The target was small ribosomal subunit protein bS16 from Candidatus Cloacimonadota.

Target sequence: MVKLRLKRMGTIDKPFYRIVVVDSRKKRDGKYIESLGYYDPKTDPFTLKVDVEKSLKWLKVGAQPSDTVRSLFKKAGVLEKWHNIRYAKKAETEIENPANENEAITKPEQKDEKEKTDK

Starting nanobody, numbered sequentially along the chain: QVQLQESGGGLVQAGGSLRLSCAASGSTDDIFLMGWYRQAPGKEREFVAGITLDGYARYADSVKGRFTISRDNDTVYLQMNSLKPEDTAVYYCAAGEGMSYGDPESYDYWGQGTQVTVSS

Predicted starting complex, target first:
Amino acid sequence: MVKLRLKRMGTIDKPFYRIVVVDSRKKRDGKYIESLGYYDPKTDPFTLKVDVEKSLKWLKVGAQPSDTVRSLFKKAGVLEKWHNIRYAKKAETEIENPANENEAITKPEQKDEKEKTDK
Amino acid sequence: QVQLQESGGGLVQAGGSLRLSCAASGSTDDIFLMGWYRQAPGKEREFVAGITLDGYARYADSVKGRFTISRDNDTVYLQMNSLKPEDTAVYYCAAGEGMSYGDPESYDYWGQGTQVTVSS
């Protein structure tokens, strides 16, 4: 199982975090597969840098972000893009399965119910 | 739709201590930053302390060393020690998705406030 979590860098009173991809099936010895960015809570506003494309790649293969990483991804726009990708795929599937050809005229949200039939 | 419920305010003598609590309920998945503001009569609401989901805390200079903010998921606490009459105010819990501790626009939700009164 692949997880996305913060890896603390820096000293006890001066935290700095890397956003990292880890395999939870391996022991934790500070090693990680890949860095997705960094987060520094010491600045005001917070400093946040996220590689959106790499992050989406890992989300698509089922990587599980920690609660904090998920929140940081929301701030960086990653979750919005992932939602749009997922909903676009769902919409395509619904369109491809309407009860055929009846209704290309069905409206956009149509998904709706393209109960088309037939097949 | 987050509701914040504050508790722990009251009357205390100078040098005393109080502990404020604030519990968030509702759709709390989007809360990253929680904090405390205060407003004394005739003054503007001012930042007291804030804490991120990862637990990093920041304080106004006027309370450093005397106040401690802590957080357990969707509940935030403010331990106030060595209280002074100048700390008398209504204390507001705040929560939001913003990225700036001291900017009120970082906080989307606010509690109703709890009165803290420090007598000499």

All structures, gains and losses described here were computed rather than measured.

## Mutant 1

The predicted verdict on Gly98→Ile + Tyr101→Phe was a large setback from the starting nanobody, the first parent. In the binder's CDR3 loop, Gly98 had grazed target Phe46 and Lys75. Binder Tyr101 had hydrogen-bonded to the target's Pro41 backbone and Asp44 while resting against Asp44 and Phe46. The mutant could not be placed reliably. The lost hydroxyl or the added bulk at position 98 could have been responsible.

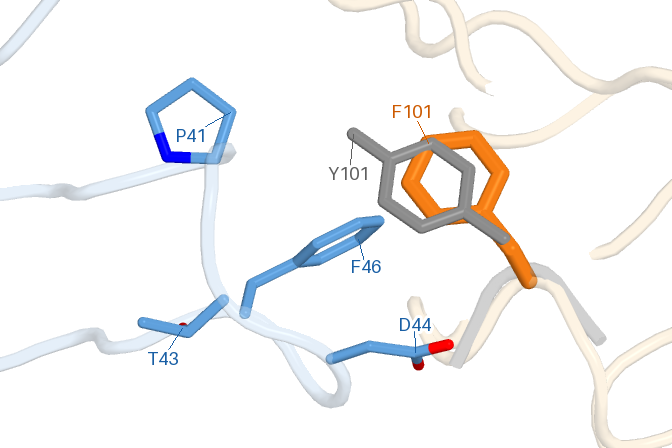
Tyr101→Phe overlaid on the parent's pose near target Pro41, Asp44 and Phe46, with the old side chain gray, the new one orange and target residues blue. Throughout, dashed lines are the polar contacts of just the one model drawn; the description keeps to bonds found in a majority of the models.

## Mutant 2

In the modelled complex, Thr52→Arg + Met99→Glu bound far less favorably than the parent. Both original residues had touched target Phe46, and binder Met99 had also reached target Leu48 and Lys75. No dependable pose emerged, perhaps because two new charges suited this largely nonpolar patch poorly.

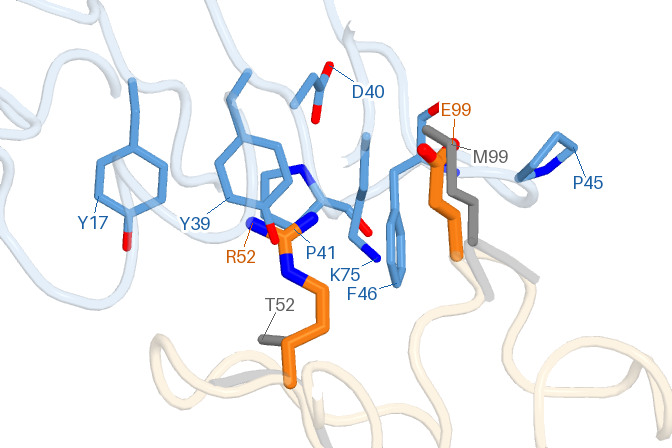
Thr52→Arg + Met99→Glu overlaid on the parent's pose near target Tyr39, Phe46 and Lys75.

## Mutant 3

In brief, the prediction for Arg58→Asp + Gly98→Tyr was much worse. Binder Arg58 had donated a hydrogen bond to the backbone of target Lys42, which an aspartate side chain cannot do. Tyrosine also added a ring where glycine had no side chain. Either change might explain why the binder's placement became uncertain.

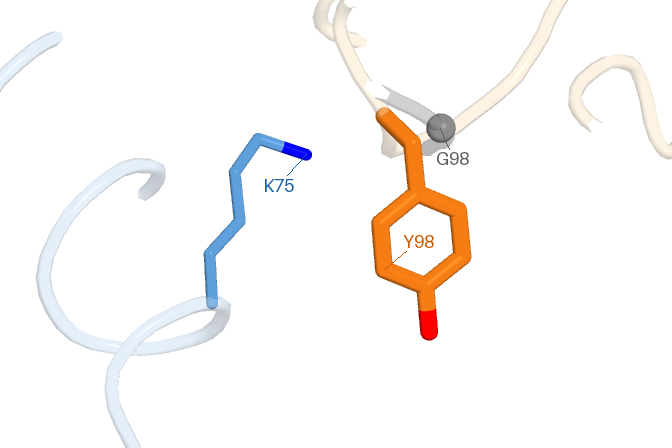
Gly98→Tyr overlaid on the parent's pose beside target Lys75.

## Mutant 4

Introduced into the binder, Phe32→Leu + Asp54→Gly severely compromised predicted affinity. In CDR1, Phe32 had lain against target Tyr39, Phe46, Ser71, Leu72 and Lys75. In CDR2, Asp54 had touched and hydrogen-bonded to target Tyr39. The mutant had no reliable pose, and this pair alone could not show which mutation mattered.

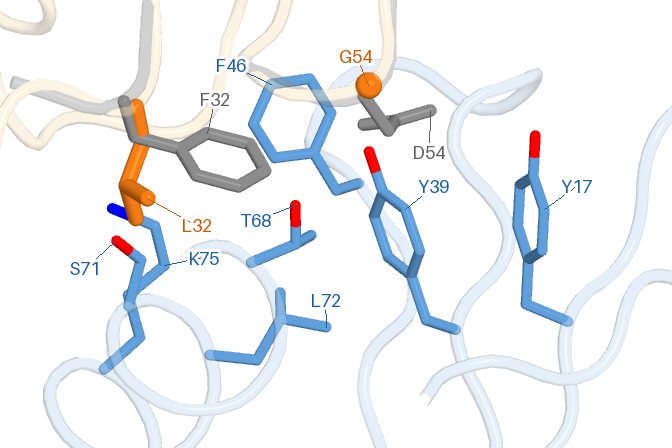
Phe32→Leu + Asp54→Gly overlaid on the parent's pose near target Tyr39, Phe46 and Leu72.

## Mutant 5

The computed result for Ser100→Thr was a setback. Binder Ser100 had hydrogen-bonded to target Asp44 and sat against Pro45. Threonine kept the hydroxyl, yet the pose became uncertain, suggesting little room for an extra methyl group beside this target loop.

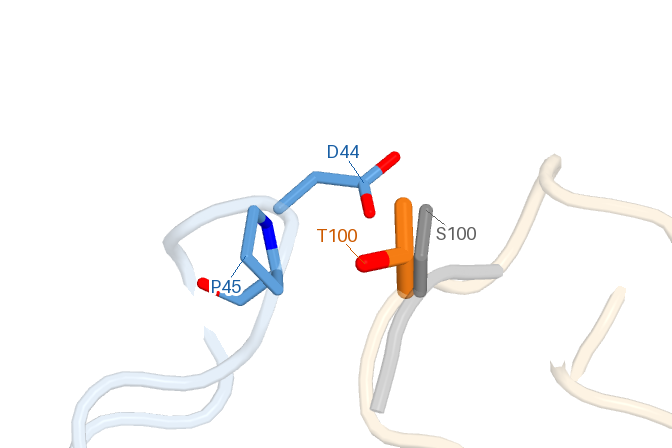
Ser100→Thr overlaid on the parent's pose beside target Asp44 and Pro45.

## Mutant 6

Modelled with the target, Thr28→Arg + Asp30→Met bound more favorably and became the new parent. Binder position 28 made no lasting contact before or after. Position 30 traded a salt bridge with target Lys74 for packing against Asp67, while binder Glu97 switched its salt bridge from target Lys74 to Lys75. The contacts pointed toward methionine as the contributor, but neither mutation was tested alone.

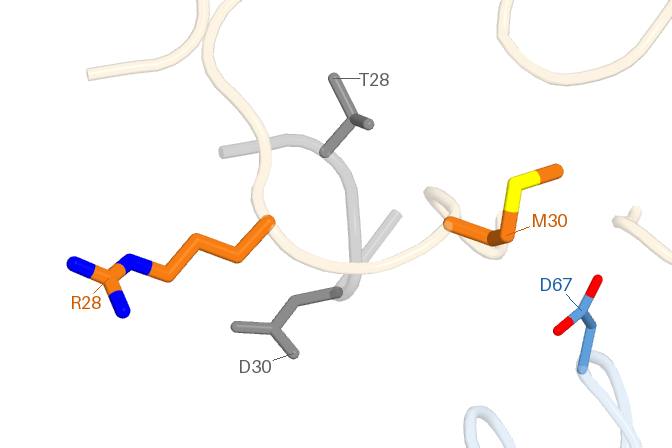
Thr28→Arg + Asp30→Met with target Asp67, the old binder overlaid on the new pose.

## Mutant 7

In a word, the prediction for Tyr56→Asp + Glu97→Gln was worse. Binder Tyr56 had covered target Pro15, Pro41 and Lys42, whereas aspartate held no steady contact. The binder adopted a different pose, with its Gln97 away from target Lys75 and beside Arg5, Leu6, Ser66 and Thr68. New hydrogen bonds there apparently did not repay the lost ring and salt bridge.

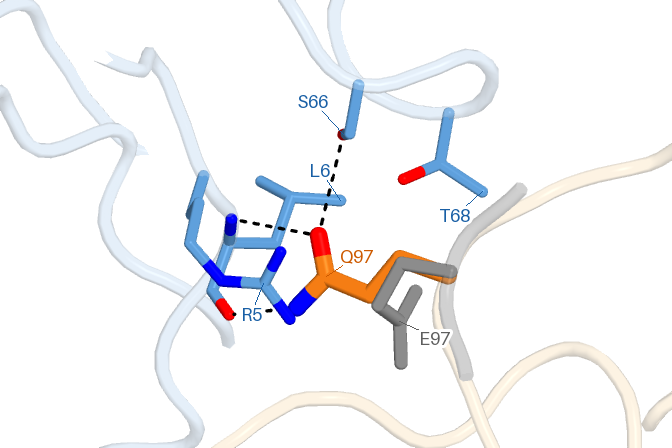
Glu97→Gln near target Arg5, Leu6, Ser66 and Thr68, the old binder overlaid on the new pose.

## Mutant 8

Introduced alone, Asp54→Gly sharply reduced predicted affinity. Glycine removed the side chain that had touched and hydrogen-bonded to target Tyr39, and no trustworthy pose remained. It may also have loosened CDR2. This mutation could therefore have been enough to explain mutant 4.

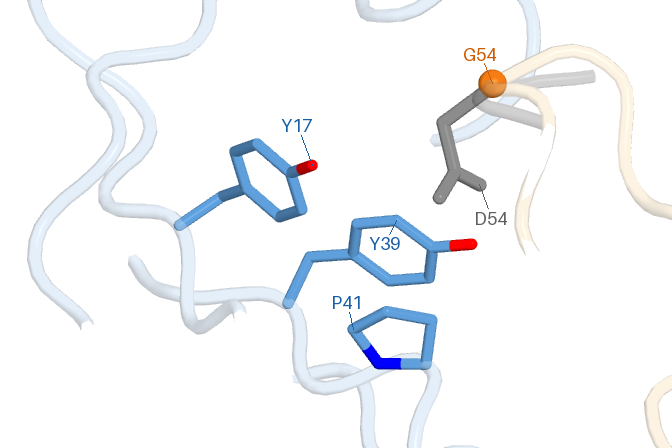
Asp54→Gly near target Tyr17, Tyr39 and Pro41.

## Mutant 9

Tyr56→Ile amounted to a predicted setback. Isoleucine still met target Pro15 and Pro41 but no longer reached Lys42. Being hydrophobic seemed insufficient here, and tyrosine's longer, flatter side chain probably covered these loops better.

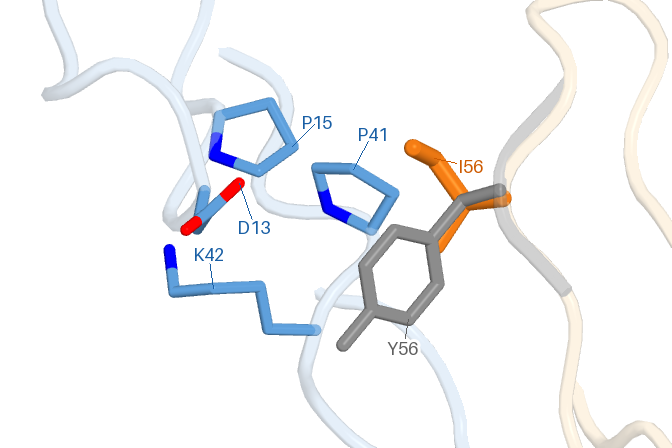
Tyr56→Ile near target Pro15, Pro41 and Lys42.

## Mutant 10

In the computed complex, Phe32→Gln bound less favorably than the parent. Glutamine stayed against target Phe46 and hydrogen-bonded to Tyr39 and Ser71, but gave up packing on Leu72 and Lys75. Binder Glu97 also lost its salt bridge to target Lys75. Nonpolar contact with this helix appeared to be worth more than the added hydrogen bonds.

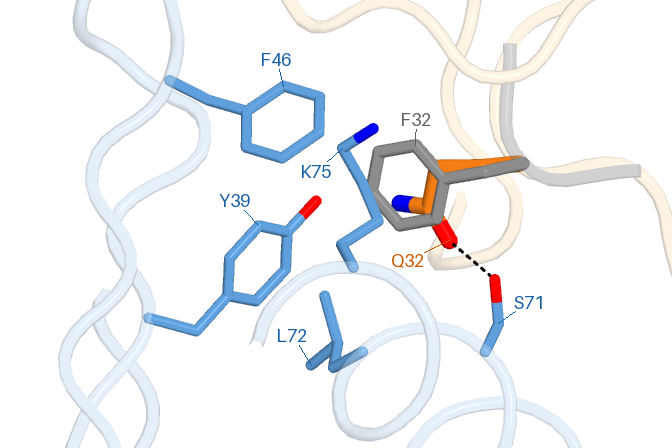
Phe32→Gln among target Tyr39, Phe46, Ser71, Leu72 and Lys75.

## Mutant 11

Put briefly, Thr52→Phe + Ser100→His was predicted to be far worse. Binder Thr52 had only brushed target Tyr39, while binder Ser100 had engaged target Asp44 and Pro45. With rings replacing both small side chains, no convincing pose was found. Crowding was a plausible cause, consistent with the earlier threonine at position 100.

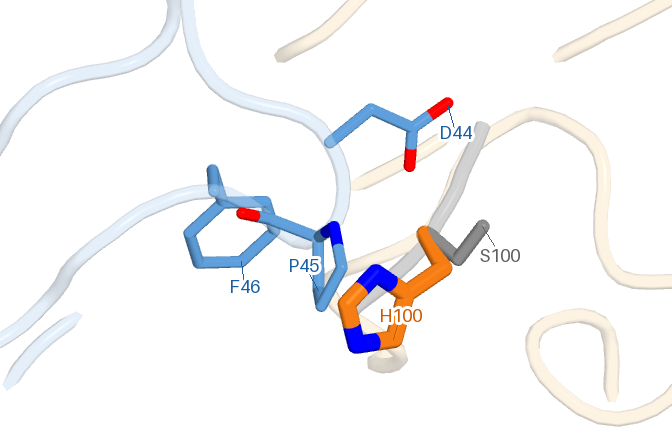
Ser100→His overlaid on the parent's pose near target Asp44, Pro45 and Phe46.

## Mutant 12

Built into the binder, Asp29→Phe + Asp54→Val improved predicted affinity, and both were carried forward. Binder position 29 exchanged a salt bridge with target Arg70 for packing against Arg70, Lys74 and Leu79. Arginine and lysine have long carbon stems on which a ring can rest.

Binder Val54 lost the hydrogen bond to target Tyr39 but nestled against Tyr17, Tyr39 and Pro41. Taken with the glycine result, this suggested that position 54 needed packing more than polarity, although each mutation's share of the gain was unknown.

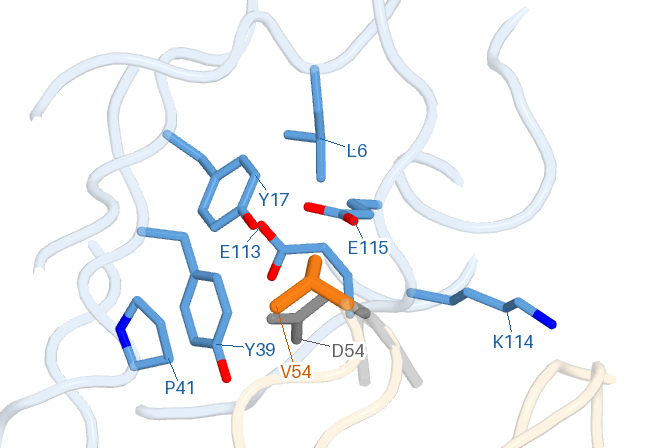
Asp54→Val near target Tyr17, Tyr39 and Pro41.

## Mutant 13

The predicted verdict on Leu53→Phe + Arg58→Lys was a setback. Binder Leu53 had touched target Thr68, and phenylalanine added Tyr39, Ser71 and Leu72. Binder Lys58 preserved the hydrogen bond to the target's Lys42 backbone. These contacts did not explain the loss, a reminder that touching more of the target need not help.

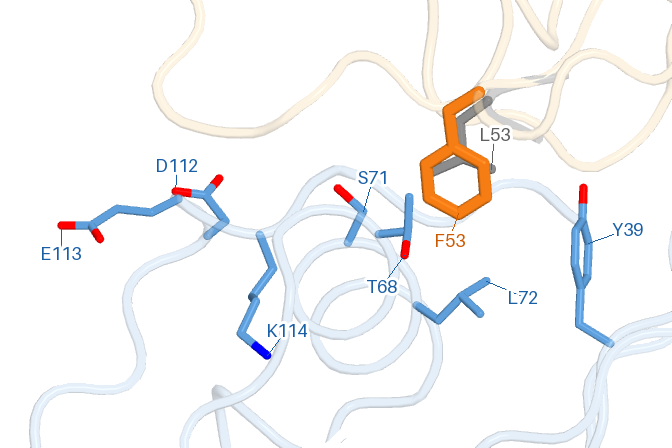
Leu53→Phe near target Tyr39, Thr68, Ser71 and Leu72.

## Mutant 14

In the modelled complex, Met99→Glu bound far less favorably than the parent. Methionine had leaned on target Phe46, with a hydrogen bond joining their backbones. The pose shifted, and glutamate instead formed a salt bridge with target Arg5 and a hydrogen bond to the Leu6 backbone. A charge seemed poorly tolerated at the original site, which may also have hurt mutant 2.

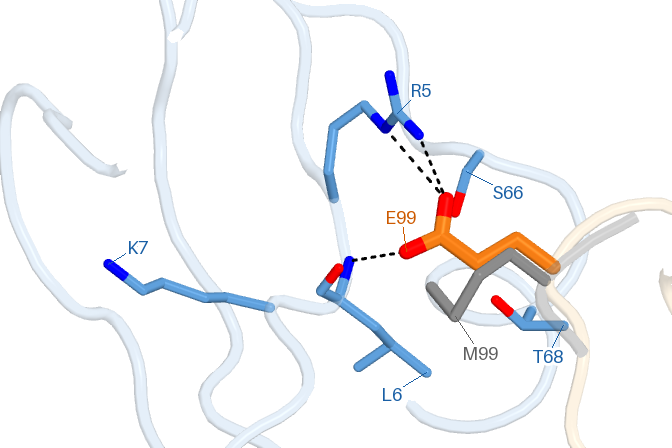
Met99→Glu near target Arg5 and Leu6, the old binder overlaid on the new pose.

## Mutant 15

In short, the prediction for Met30→Leu + Phe32→Glu was much worse. Binder Met30 had contacted target Asp67, Thr68 and Lys114, with its backbone hydrogen-bonded to Ser71. Binder Phe32 had rested on target Leu72 and Lys75. The mutant could not be positioned with confidence. Burying a carboxylate was a likely cost, given the glutamine result, but leucine at position 30 could have contributed.

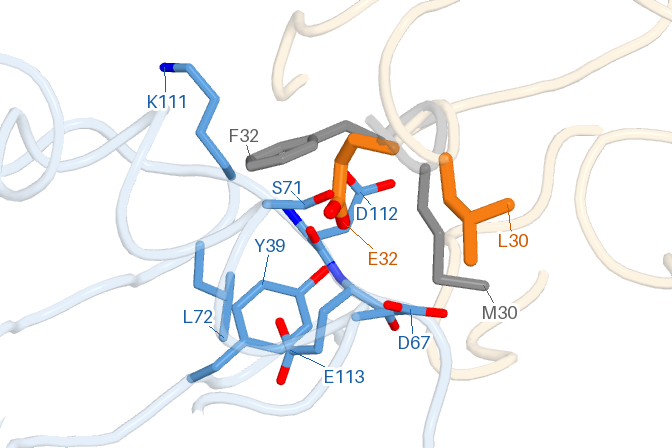
Met30→Leu + Phe32→Glu overlaid on the parent's pose near target Asp67, Ser71 and Leu72.

## Mutant 16

Introduced by itself, Thr52→Arg greatly compromised predicted affinity. Arginine retained contact with target Phe46, hydrogen-bonded to the Pro41 and Thr43 backbones, and formed a salt bridge with Asp44. Binder Leu53 gained contacts too. However, binder Phe32 lost target Lys75, and binder Val54 lost target Pro41. The long, charged side chain may have disturbed nearby packing and been costly to strip of water.

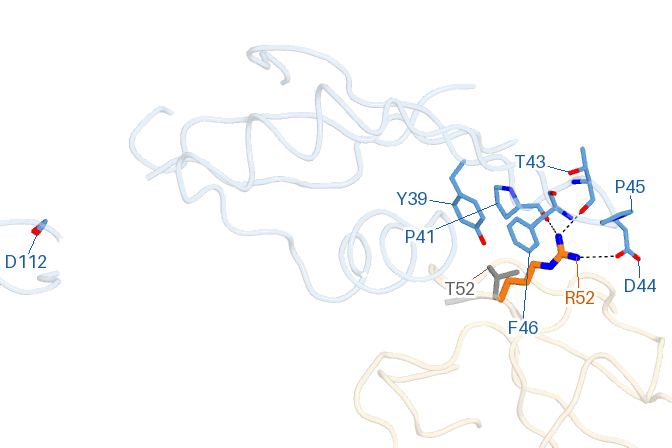
Thr52→Arg near target Pro41, Thr43, Asp44 and Phe46.

## Mutant 17

The computed result for Phe32→Leu was an improvement, making this mutant the parent. Leucine kept contact with target Lys75 and touched Ser71 in place of Leu72, which binder Leu53 picked up. Binder Thr52 gained a hydrogen bond to target Tyr39, and the binder's Tyr101 backbone regained one to target Asp44.

A smaller nonpolar side chain may have let the neighboring loops settle. In mutant 4, any such benefit had probably been masked by Asp54→Gly, though the parent also differed.

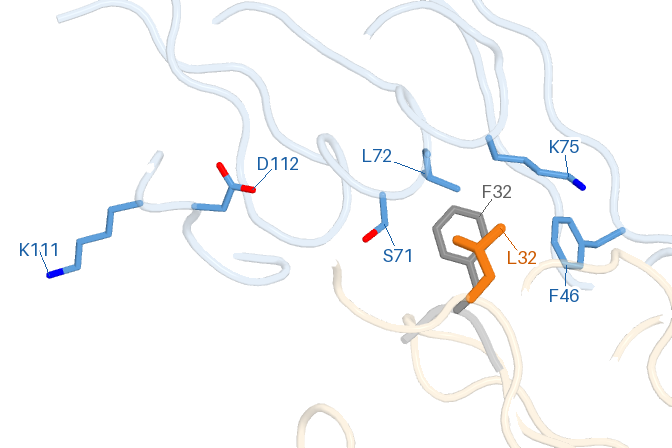
Phe32→Leu near target Ser71, Leu72 and Lys75.

## Mutant 18

Modelled with the target, Tyr56→Trp + Tyr101→Arg bound less favorably than the parent. Tryptophan covered the same target residues as tyrosine. Arginine kept the hydrogen bonds to target Pro41 and Asp44, adding one to the Thr43 backbone and a salt bridge with Asp44. Some packing was gained elsewhere, but binder Thr52 and Leu53 lost their contacts with target Tyr39, and binder Arg58 lost its bond to target Lys42. Those losses may have outweighed the gains.

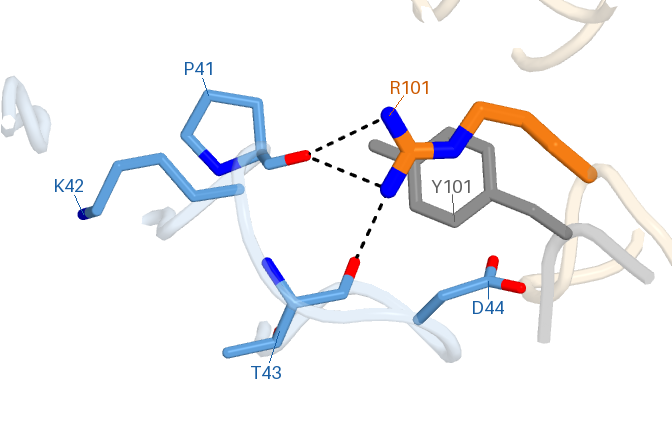
Tyr101→Arg beside target Pro41, Lys42, Thr43 and Asp44.

## Mutant 19

Summed up, Arg28→Trp + Arg58→Ile was predicted to be far worse. Binder Arg28 had only skimmed target Arg70, whereas binder Arg58 had hydrogen-bonded to the target's Lys42 backbone. No reliable pose emerged. As in mutant 3, losing that bond was a reasonable suspect, but position 58 was never changed alone.

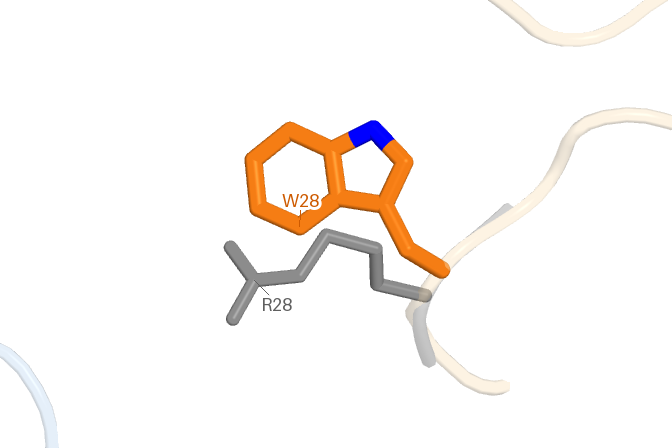
Arg28→Trp overlaid on the parent's pose, with no target residue close enough to draw.

## The design and its interface

The best design was mutant 17, carrying Thr28→Arg + Asp29→Phe + Asp30→Met + Phe32→Leu + Asp54→Val. It had a confidently modelled interface and was predicted to bind far better than the starting nanobody.

Final sequence: QVQLQESGGGLVQAGGSLRLSCAASGSRFMILLMGWYRQAPGKEREFVAGITLVGYARYADSVKGRFTISRDNDTVYLQMNSLKPEDTAVYYCAAGEGMSYGDPESYDYWGQGTQVTVSS

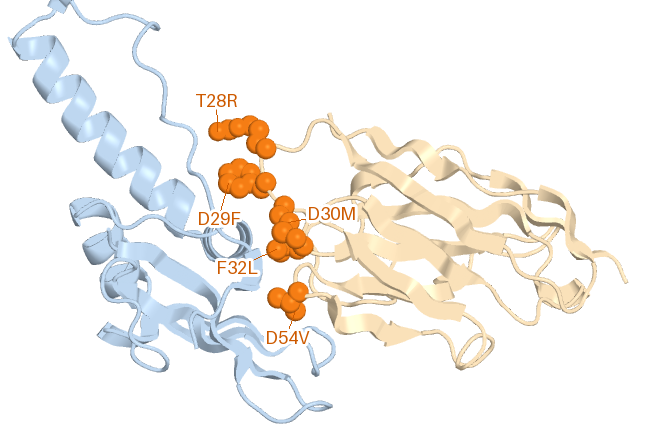
The whole final complex, with the target pale blue, the binder pale orange and the side chains changed from the start as orange spheres.

The predictions favored nonpolar side chains at binder positions 29, 30 and 32, facing the target's helical surface from Thr68 to Leu79. At position 32, leucine did better than phenylalanine, and glutamine did worse. In CDR2, they favored a small Thr52 and aliphatic Leu53 and Val54 around target Tyr39, with binder Tyr56 across target Pro15, Pro41 and Lys42. Binder Arg58 seemed worth keeping for its bond to the target backbone, although that evidence came from paired mutations.

In CDR3, the favored binder kept Glu97 beside target Lys75, Met99 against target Phe46, and Ser100 and Tyr101 hydrogen-bonded to the target's Pro41–Asp44 loop. The predictions argued against glycine at binder position 54, arginine at 52, isoleucine at 56, glutamate at 99, and extra bulk at 100 or, less certainly, 98. Overall, they favored adding nonpolar packing while preserving the existing pose, and new hydrogen bonds or salt bridges did not rescue mutants that disturbed it.